User: What surface does this nanobody cover on its target, a Bacteroidota NusG-like N-terminal domain-containing protein?

Target: MSKSDSRYWTAFYTKPRNEKKVAERLSEQGFDIYCPTRTVIKQWSDRKKKVKEPVFNSYIFANVDELERQEILRDQGVASSVFWLKKPVVIRSYEIEAIREFLEDYPEAKAENINLKYGQELEISDGPLRGERGELIKRKGNRVILNILSLNYSLQAEISVLKVQEI

Starting nanobody: EVQLVESGGGVVQPGRSLRLSCAASGFAFSSKDMHWVRQAPGKGLEWIGNIEPDGTTNYNPSLKSLVTISRDDSTNTLYLQMNSLRAEDTAIYYCARILMLPSLGFRLYIWGKGTLVTVSS

Computed backbone of the complex, before any changes:
């Protein structure tokens, strides 16, 4: 299997305000790291100053295989992989390139977490309950608990937030 | 250089209608999703809706019956029609470019300078 077939983009949490330092250090070690930044104007003393700061607080992205992912976790500024369903998150290459292009065109862009509202109807997109609809009753990190509508609320399901979609 | 310039805001009485415009330049407007967002005094951003290049619209469910988004690709202009305005619709209205990142559960966005709508009797 070629090396490129086993590689994927994923994310790591870092210590706060260490994102750029960690990304620089890991890049110098030969890892393919991306720490997206945005331009912010800050008031400092009696003047304004343009600064570059991470767009995603406490995040860096890396294009890795599993050996490289384990090596990155040994860096003192890296807290953990970002997990989805107990596995490292997989970010599509086109999403990474879209971030680069967006920030090139819009250097002051902001990032915002996508919120789910309690009571919101969601459709399950994968797994044995695929196609079922549920009402959101609780969010536990990257998982949601739904009352399944087709079962007259007689069953609750705990589903990954990435395996539901808004209707 | 990308620019988004909103216009058409002002003071209106409750129950009236208002049409906002957003002049876009510096990018291929006709190939991009465009969004409207608003920010009421002291509040966070609220997404109103979007329009895709093919004209498909999607709306915030709480505002769906009150707003209509349209686009004119020949003039690079985005529109927001608002009807039956209420005091709680008082806000700065922005047109926006938004990039959805479903693998991460984030979105990136940038907006224009905004246009103030004040709904007051």
């Amino acid at each position: 299997m070629s090396k490129s077939d086993s590689r994927y983009w994923t994310a790591f949490y870092t210590k706060p305000r260490n994102e750029k330092k960690v990304a620089e250090r890991l890049s110098e070690q030969g890892f393919d790291i991306y720490c997206p930044t945005r331009t912010v104007i800050k008031q400092w003393s009696d003047r304004k100053k343009k600064v570059k700061e991470p767009v995603f607080n406490s995040y860096i992205f890396a294009n890795v295989d599993e050996l490289e992912r384990q090596e990155i976790l040994r860096d003192q500024g890296v807290a953990s992989s970002v997990f989805w369903l107990k596995k490292p998150v997989v970010i599509r290459s086109y999403e990474i390139e879209a971030i680069r292009e967006f920030l090139e065109d819009y250097p002051e862009a902001k990032a915002e977490n996508i919120n789910l509202k309690y009571g919101q109807e969601l459709e399950i997109s994968d797994g044995p309950l695929r196609g079922e609809r549920g009402e959101l009753i609780k969010r536990k990190g990257n998982r949601v608990i739904l009352n399944i509508l087709s079962l007259n609320y007689s069953l609750q399901a705990e589903i990954s937030v990435l395996k539901v979609q808004e209707i | 250089e990308v620019q988004l310039v909103e216009s058409g805001g002002g003071v209106v009485q409750p129950g009236r209608s208002l049409r906002l415009s957003c002049a876009a330049s510096g990018f291929a407007f006709s190939s991009k999703d465009m969004h409207w967002v608003r920010q009421a005094p002291g509040k966070g951003l609220e997404w109103i809706g979007n329009i895709e290049p093919d004209g498909t619209t999607n709306y915030n469910p709480s505002l769906k019956s009150l707003v209509t988004i349209s686009r004119d690709d020949s003039t690079n202009t985005l529109y927001l029609q608002m009807n039956s305005l209420r005091a709680e619709d008082t806000a700065i209205y922005y047109c926006a470019r938004i990039l959805m990142l479903p693998s991460l559960g984030f979105r990136l966005y940038i907006w224009g300078k905004g246009t103030l709508v004040t709904v007051s009797s």

Expert: It covers a largely hydrophobic patch of helix, strand and loop residues, mainly using its CDR3 loop. All structures and binding outcomes here are computed, not measured. Numbering runs sequentially along each chain, without an antibody scheme.

User: Binder Leu99 touches target Ala98, Ile99 and Phe102, while binder Leu108 touches target Phe56, Ile99, Phe102 and Ala111. Is the L99M/L108N variant predicted to bind worse?

Expert: Yes, far worse. No reliable pose emerges. Polar asparagine may suit that greasy site poorly, but neither substitution is tested alone.

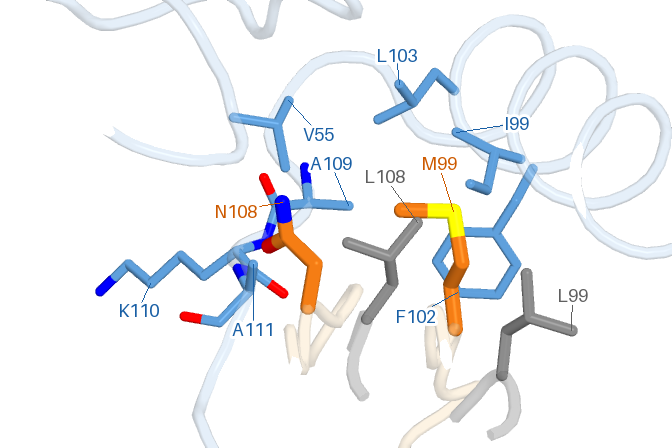
L99M/L108N laid onto the parent pose near target Ile99 and Phe102, with old side chains gray, new ones orange and target residues blue. Only one of the repeated predictions is pictured each time, with dashes for its possible hydrogen bonds; some don't hold up in repeat predictions, and the text doesn't count them.

User: Binder Leu101 rests against target Phe56 and Ile99, as does binder Leu108. Briefly: L101T/L108F and predicted binding?

Expert: Greatly impairs it. The placement becomes uncertain, perhaps because one or both sites need leucine's shape.

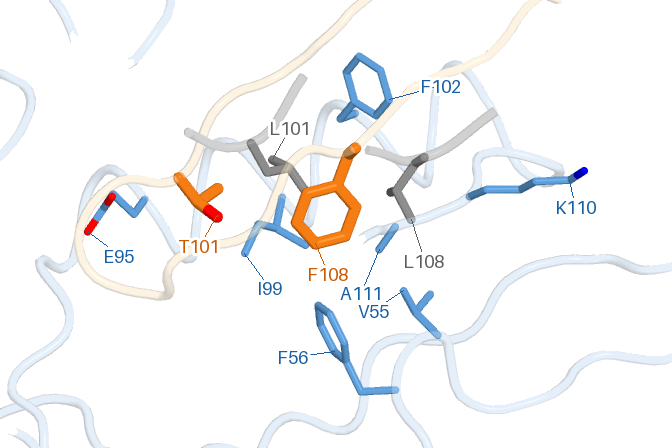
L101T/L108F near target Phe56, Ile99 and Phe102.

User: Does L108Y alone, at that same hydrophobic site, weaken or strengthen the modelled grip?

Expert: Weakens it sharply, leaving no dependable pose. Tyrosine is probably too bulky or polar there.

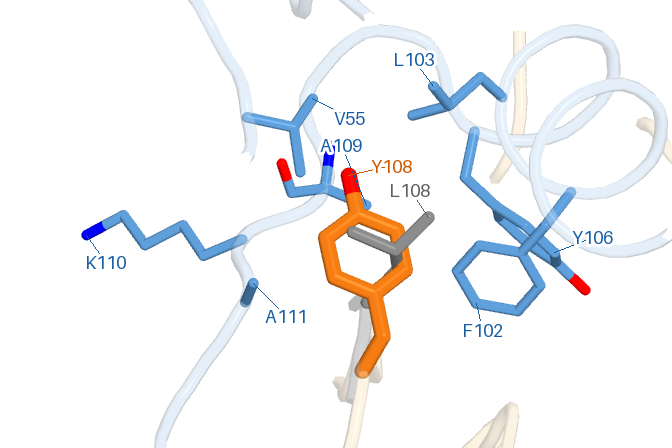
L108Y near target Phe102, Leu103 and Ala111.

User: Binder Arg107 makes a salt bridge and a backbone hydrogen bond with target Glu112. Is R107Y expected to hold on more tightly?

Expert: Seemingly yes, and it becomes the parent sequence. Tyrosine keeps the backbone bond and lies against target Glu112, Asn113 and Ile114, while binder Leu108 gains target Leu103. Packing may be worth more here than charge pairing.

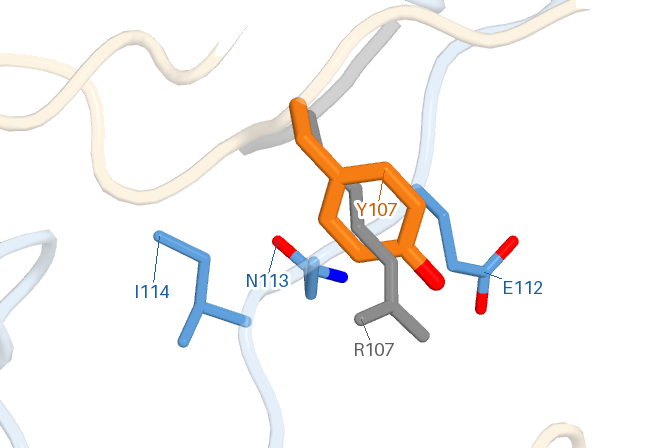
R107Y beside target Glu112, Asn113 and Ile114.

User: Does L101Q, replacing the leucine against target Phe56 and Ile99, show enhanced predicted affinity?

Expert: No, greatly diminished. There is no convincing pose, suggesting that a polar amide cannot replace this hydrophobic contact.

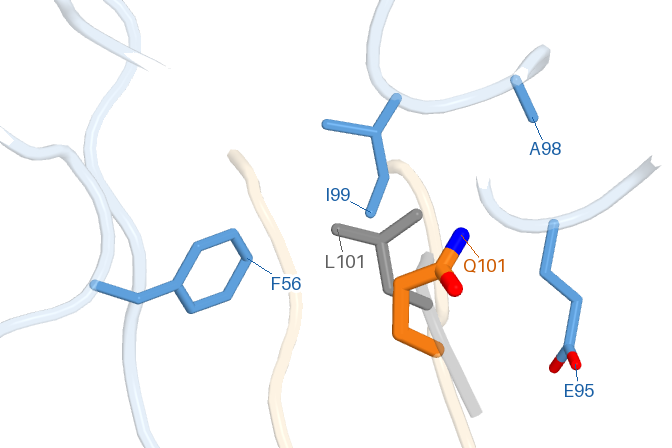
L101Q near target Phe56 and Ile99.

User: Binder Arg97 contacts target Phe102 and Tyr106; binder Tyr107 and Tyr109 pair with the backbone of target Glu112 and Lys110. Is R97W/Y107W/Y109I predicted to bind worse than the parent sequence?

Expert: Yes, much worse. Without a trustworthy pose, contacts cannot explain which substitution matters.

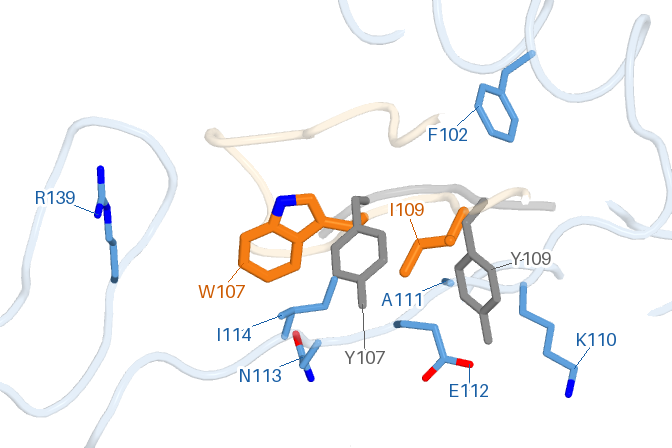
Y107W and Y109I near target Lys110 and Glu112.

User: Binder Tyr107 lies along target Glu112 through Ile114. What does Y107K do to computed binding?

Expert: Impairs it. Lysine keeps the backbone bond and forms a salt bridge with target Glu112, but loses target Asn113 and Ile114. Binder Leu108 also loses target Leu103. Charge again seems a poor trade for the ring.

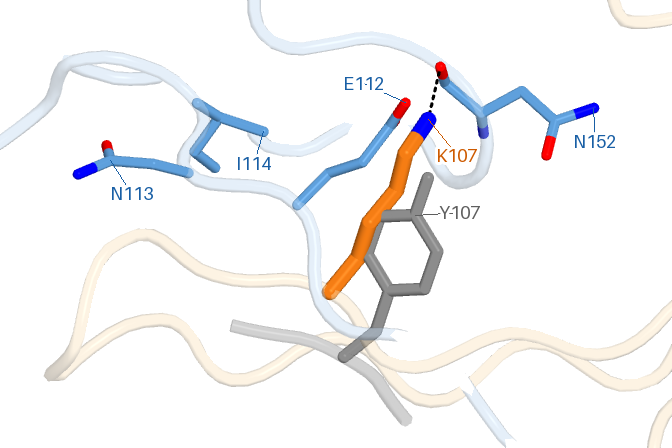
Y107K beside target Glu112, Asn113 and Ile114.

User: Binder Gly105 shares a backbone hydrogen bond with target Ile114. Does G105T weaken or strengthen the predicted grip?

Expert: Neither, it is essentially unchanged, so glycine stays. Threonine keeps that bond and adds no contact.

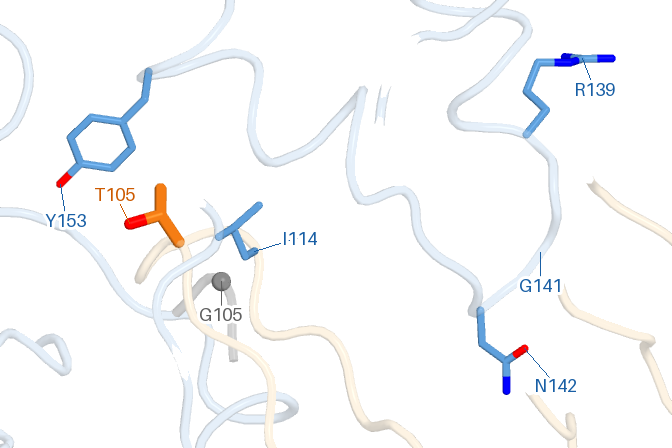
G105T near target Ile114.

User: Binder Ser103 touches target Ile91 and hydrogen-bonds to target Val90 and Glu95. Should S103K/G105H, also replacing that glycine, hold on more tightly?

Expert: Seemingly not; its modelled grip loosens drastically, with no reliable placement. Losing serine's compact hydrogen bonding could matter, though histidine may contribute.

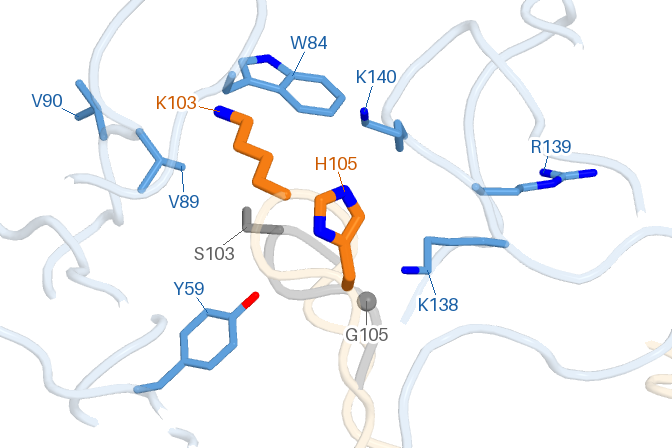
S103K/G105H near target Trp84, Val89 and Val90.

User: Binder Ile98 only grazes target Phe102, and binder Gly105 offers its backbone bond. Does I98L/G105L enhance predicted affinity?

Expert: Yes, and both substitutions enter the parent sequence. Binder Leu98 remains marginal, while Leu105 keeps the bond and reaches target Trp84. The pose shifts, and binder Phe106 gains target Ala111. Leucine against the tryptophan ring plausibly helps, although its effect is not isolated.

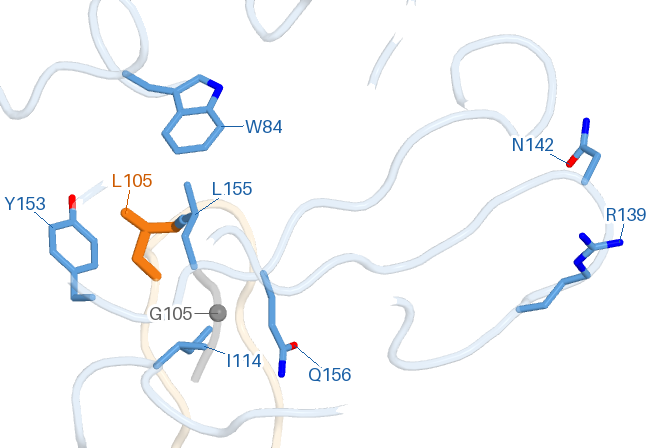
G105L near target Trp84 and Ile114.

User: Binder Arg97 hydrogen-bonds to target Tyr106, binder Leu104 touches target Phe61 and Ile91, and binder Phe106 meets target Phe56, Tyr59 and Ala111 through Asn113. Is R97W/L104I/F106K predicted to bind worse?

Expert: Yes, far worse. In a shifted pose, tryptophan loses target Tyr106, and isoleucine adds target Phe56 and Tyr59. Lysine hydrogen-bonds to target Asn113 but loses Ala111 and Glu112. The lost contacts or a partly buried charge could be responsible.

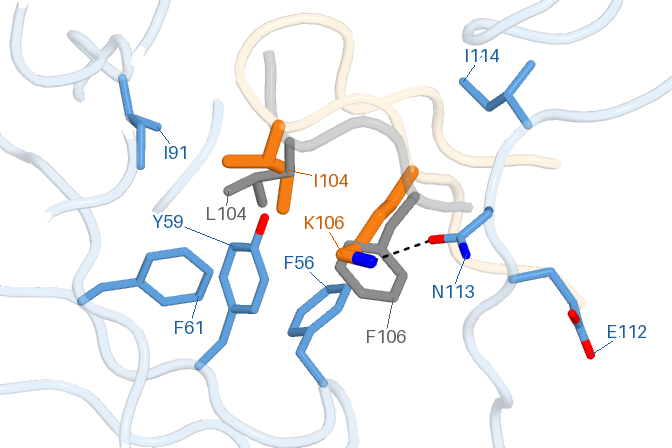
L104I and F106K near target Phe56, Tyr59 and Phe61.

User: R97L/L104W/L105V replaces the same arginine and leucine, plus the leucine against target Trp84. Its effect on predicted binding?

Expert: Impairs it. The pose moves; tryptophan reaches more target residues, including Ala11 and Val82, and valine preserves its predecessor's contacts. However, binder Leu97 lacks arginine's hydrogen bond and its contact with target Phe102, and binder Leu101 loses target Phe56. Those losses may outweigh the added packing.

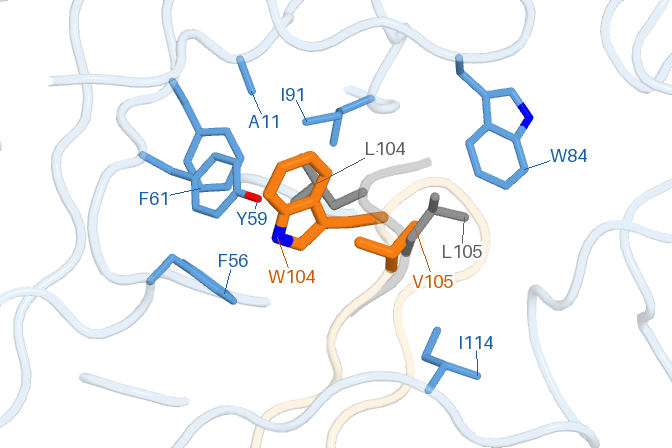
L104W and L105V near target Ala11, Phe61 and Trp84.

User: Binder Ser103 bonds to target Val90 and Glu95, and binder Leu108 sits among target Phe56, Ile99, Phe102, Leu103 and Ala111. Does S103T/L108I weaken or strengthen the modelled grip?

Expert: Weakens it. As the pose shifts, threonine loses the bond to target Val90, and isoleucine loses target Leu103 and Ala111. Branching close to the backbone may fit poorly at either position.

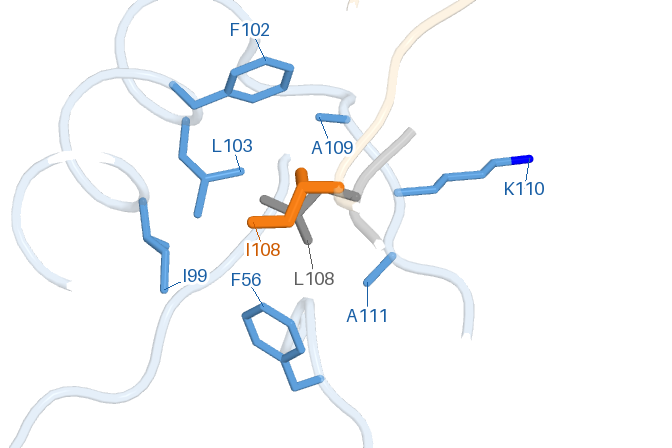
L108I near target Phe102, Leu103 and Ala111.

User: Binder Leu105 touches target Trp84, and binder Phe106 leans on target Phe56, Tyr59 and the adjoining loop. Is L105V/F106S expected to hold on more tightly?

Expert: Seemingly not; its grip stays similar, and the parent sequence stands. Serine makes little contact, but in the altered pose valine packs against target Ile114 and binder Leu104 gains target Phe56, possibly compensating.

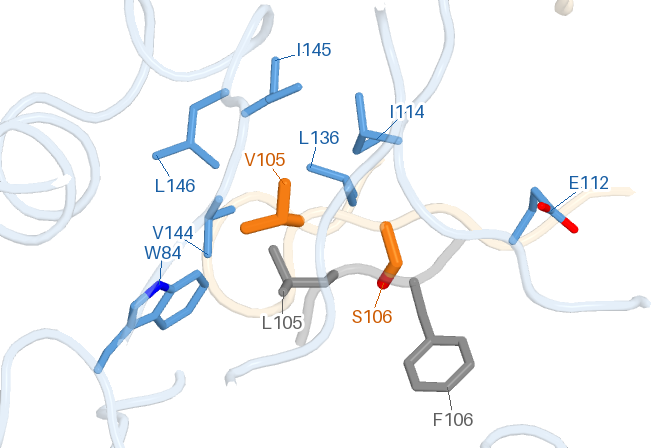
L105V/F106S near target Trp84, Glu112 and Ile114.

User: Binder Tyr59, in CDR2, has no persistent contact, and binder Leu98 grazes target Phe102. Binder Tyr109 lies along target Lys110 through Glu112, bonding to the Lys110 backbone. Does Y59F/L98I/Y109S enhance predicted affinity?

Expert: Yes, greatly, making it the parent sequence. Binder Phe59 and Ile98 make no lasting contact, and Ser109 only brushes target Phe102 and Tyr106. The nanobody repositions: its Val2 and Phe27 meet target Asp105, and its Lys32 forms a salt bridge with target Glu101. Some contacts go, including binder Arg97's hydrogen bond to target Tyr106. The new pose may explain the gain, but no single substitution can take credit.

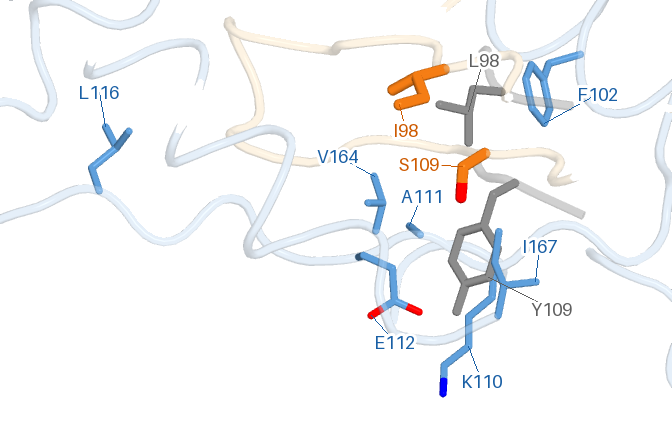
L98I and Y109S near target Phe102 and Lys110.

User: Binder Asn58 has no stable target contact, while Tyr107 now packs only against target Glu112. Is N58I/Y107R predicted to bind worse?

Expert: Yes, worse. The pose shifts, with arginine keeping the backbone bond and restoring the salt bridge. That fits the earlier preference for tyrosine, though N58I may contribute.

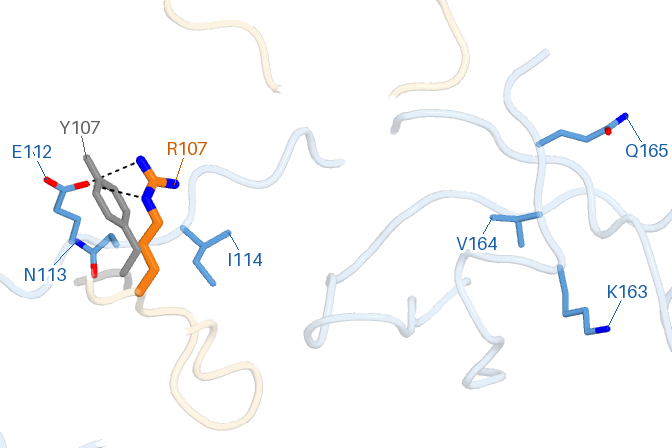
Y107R beside target Glu112 and Asn113.

User: Binder Phe106 still touches target Phe56, Tyr59 and Ala111 through Asn113. Briefly: F106I and computed binding?

Expert: Severely impairs it. Isoleucine retains only target Phe56 and Ala111, and binder Leu105 loses target Trp84 as the pose moves. Since serine is tolerated alongside L105V in an earlier parent sequence, the cost of losing the ring probably depends on how its neighbors adjust.

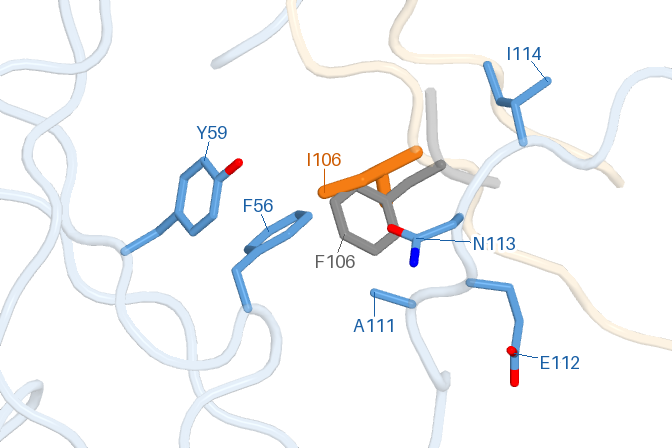
F106I near target Phe56, Tyr59 and Ala111.

User: Binder Leu101 touches target Phe56, Glu95 and Ile99, and binder Ser103 bonds to target Val90 and Glu95. Does L101K/S103K weaken or strengthen the predicted grip?

Expert: Weakens it greatly. In a changed pose, binder Lys101 forms a salt bridge with target Glu95 but abandons its hydrophobic partners. Binder Lys103 reaches target Trp84 and Val89 but loses the bonds to Glu95. The new charge pair apparently cannot repay those losses.

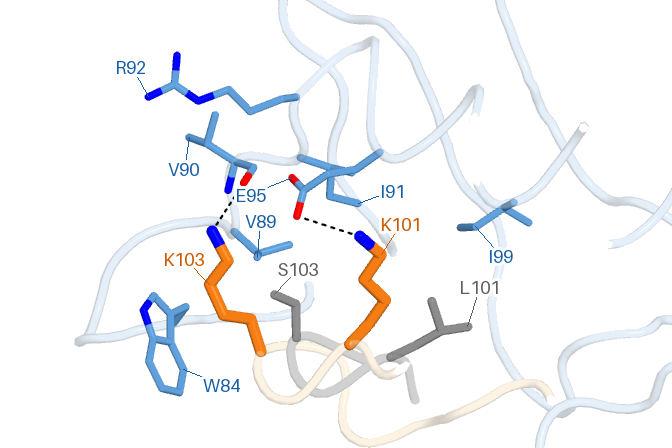
L101K/S103K near target Trp84, Val90 and Glu95.

User: Which variant ranks best overall?

Expert: The one carrying Y59F/G105L/R107Y/Y109S, which is predicted to bind far better than the start.

Its sequence: EVQLVESGGGVVQPGRSLRLSCAASGFAFSSKDMHWVRQAPGKGLEWIGNIEPDGTTNFNPSLKSLVTISRDDSTNTLYLQMNSLRAEDTAIYYCARILMLPSLLFYLSIWGKGTLVTVSS

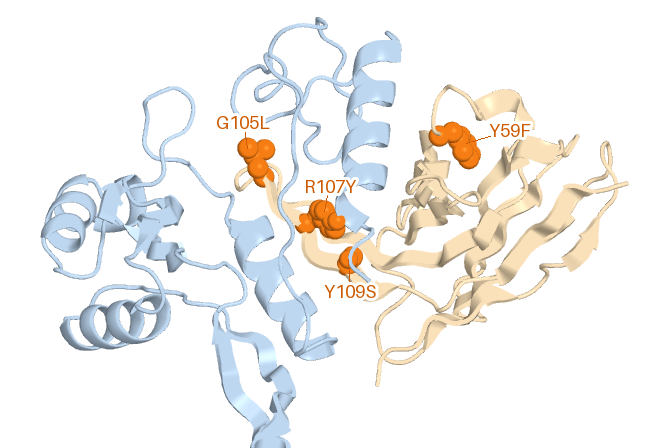
The final complex, with the target pale blue, the binder pale orange and side chains differing from the start as orange spheres.

User: What does this target want from a binder?

Expert: The predictions favor a hydrophobic CDR3. Binder leucines 99, 101, 104 and 108 cover target Phe56, Phe61, Ile91, Ile99 and Phe102, and binder Leu105 reaches target Trp84. Binder Phe106 suits the surface at target Tyr59, while binder Tyr107 outperforms positively charged replacements. Small, polar binder Ser103 bonds to target Val90 and Glu95, and binder positions 105 and 107 pair with the target backbone. In the best pose, which comes with serine at binder position 109, binder Lys32 and Arg97 form salt bridges with target Glu101 and Asp105.

On the binder, the predictions disfavor polar residues at 101, tyrosine at 108 and isoleucine at 106. Other replacements at 108, and those at 97, 99, 103 and 104, also fare poorly, but appear only in combinations, so their individual costs remain uncertain.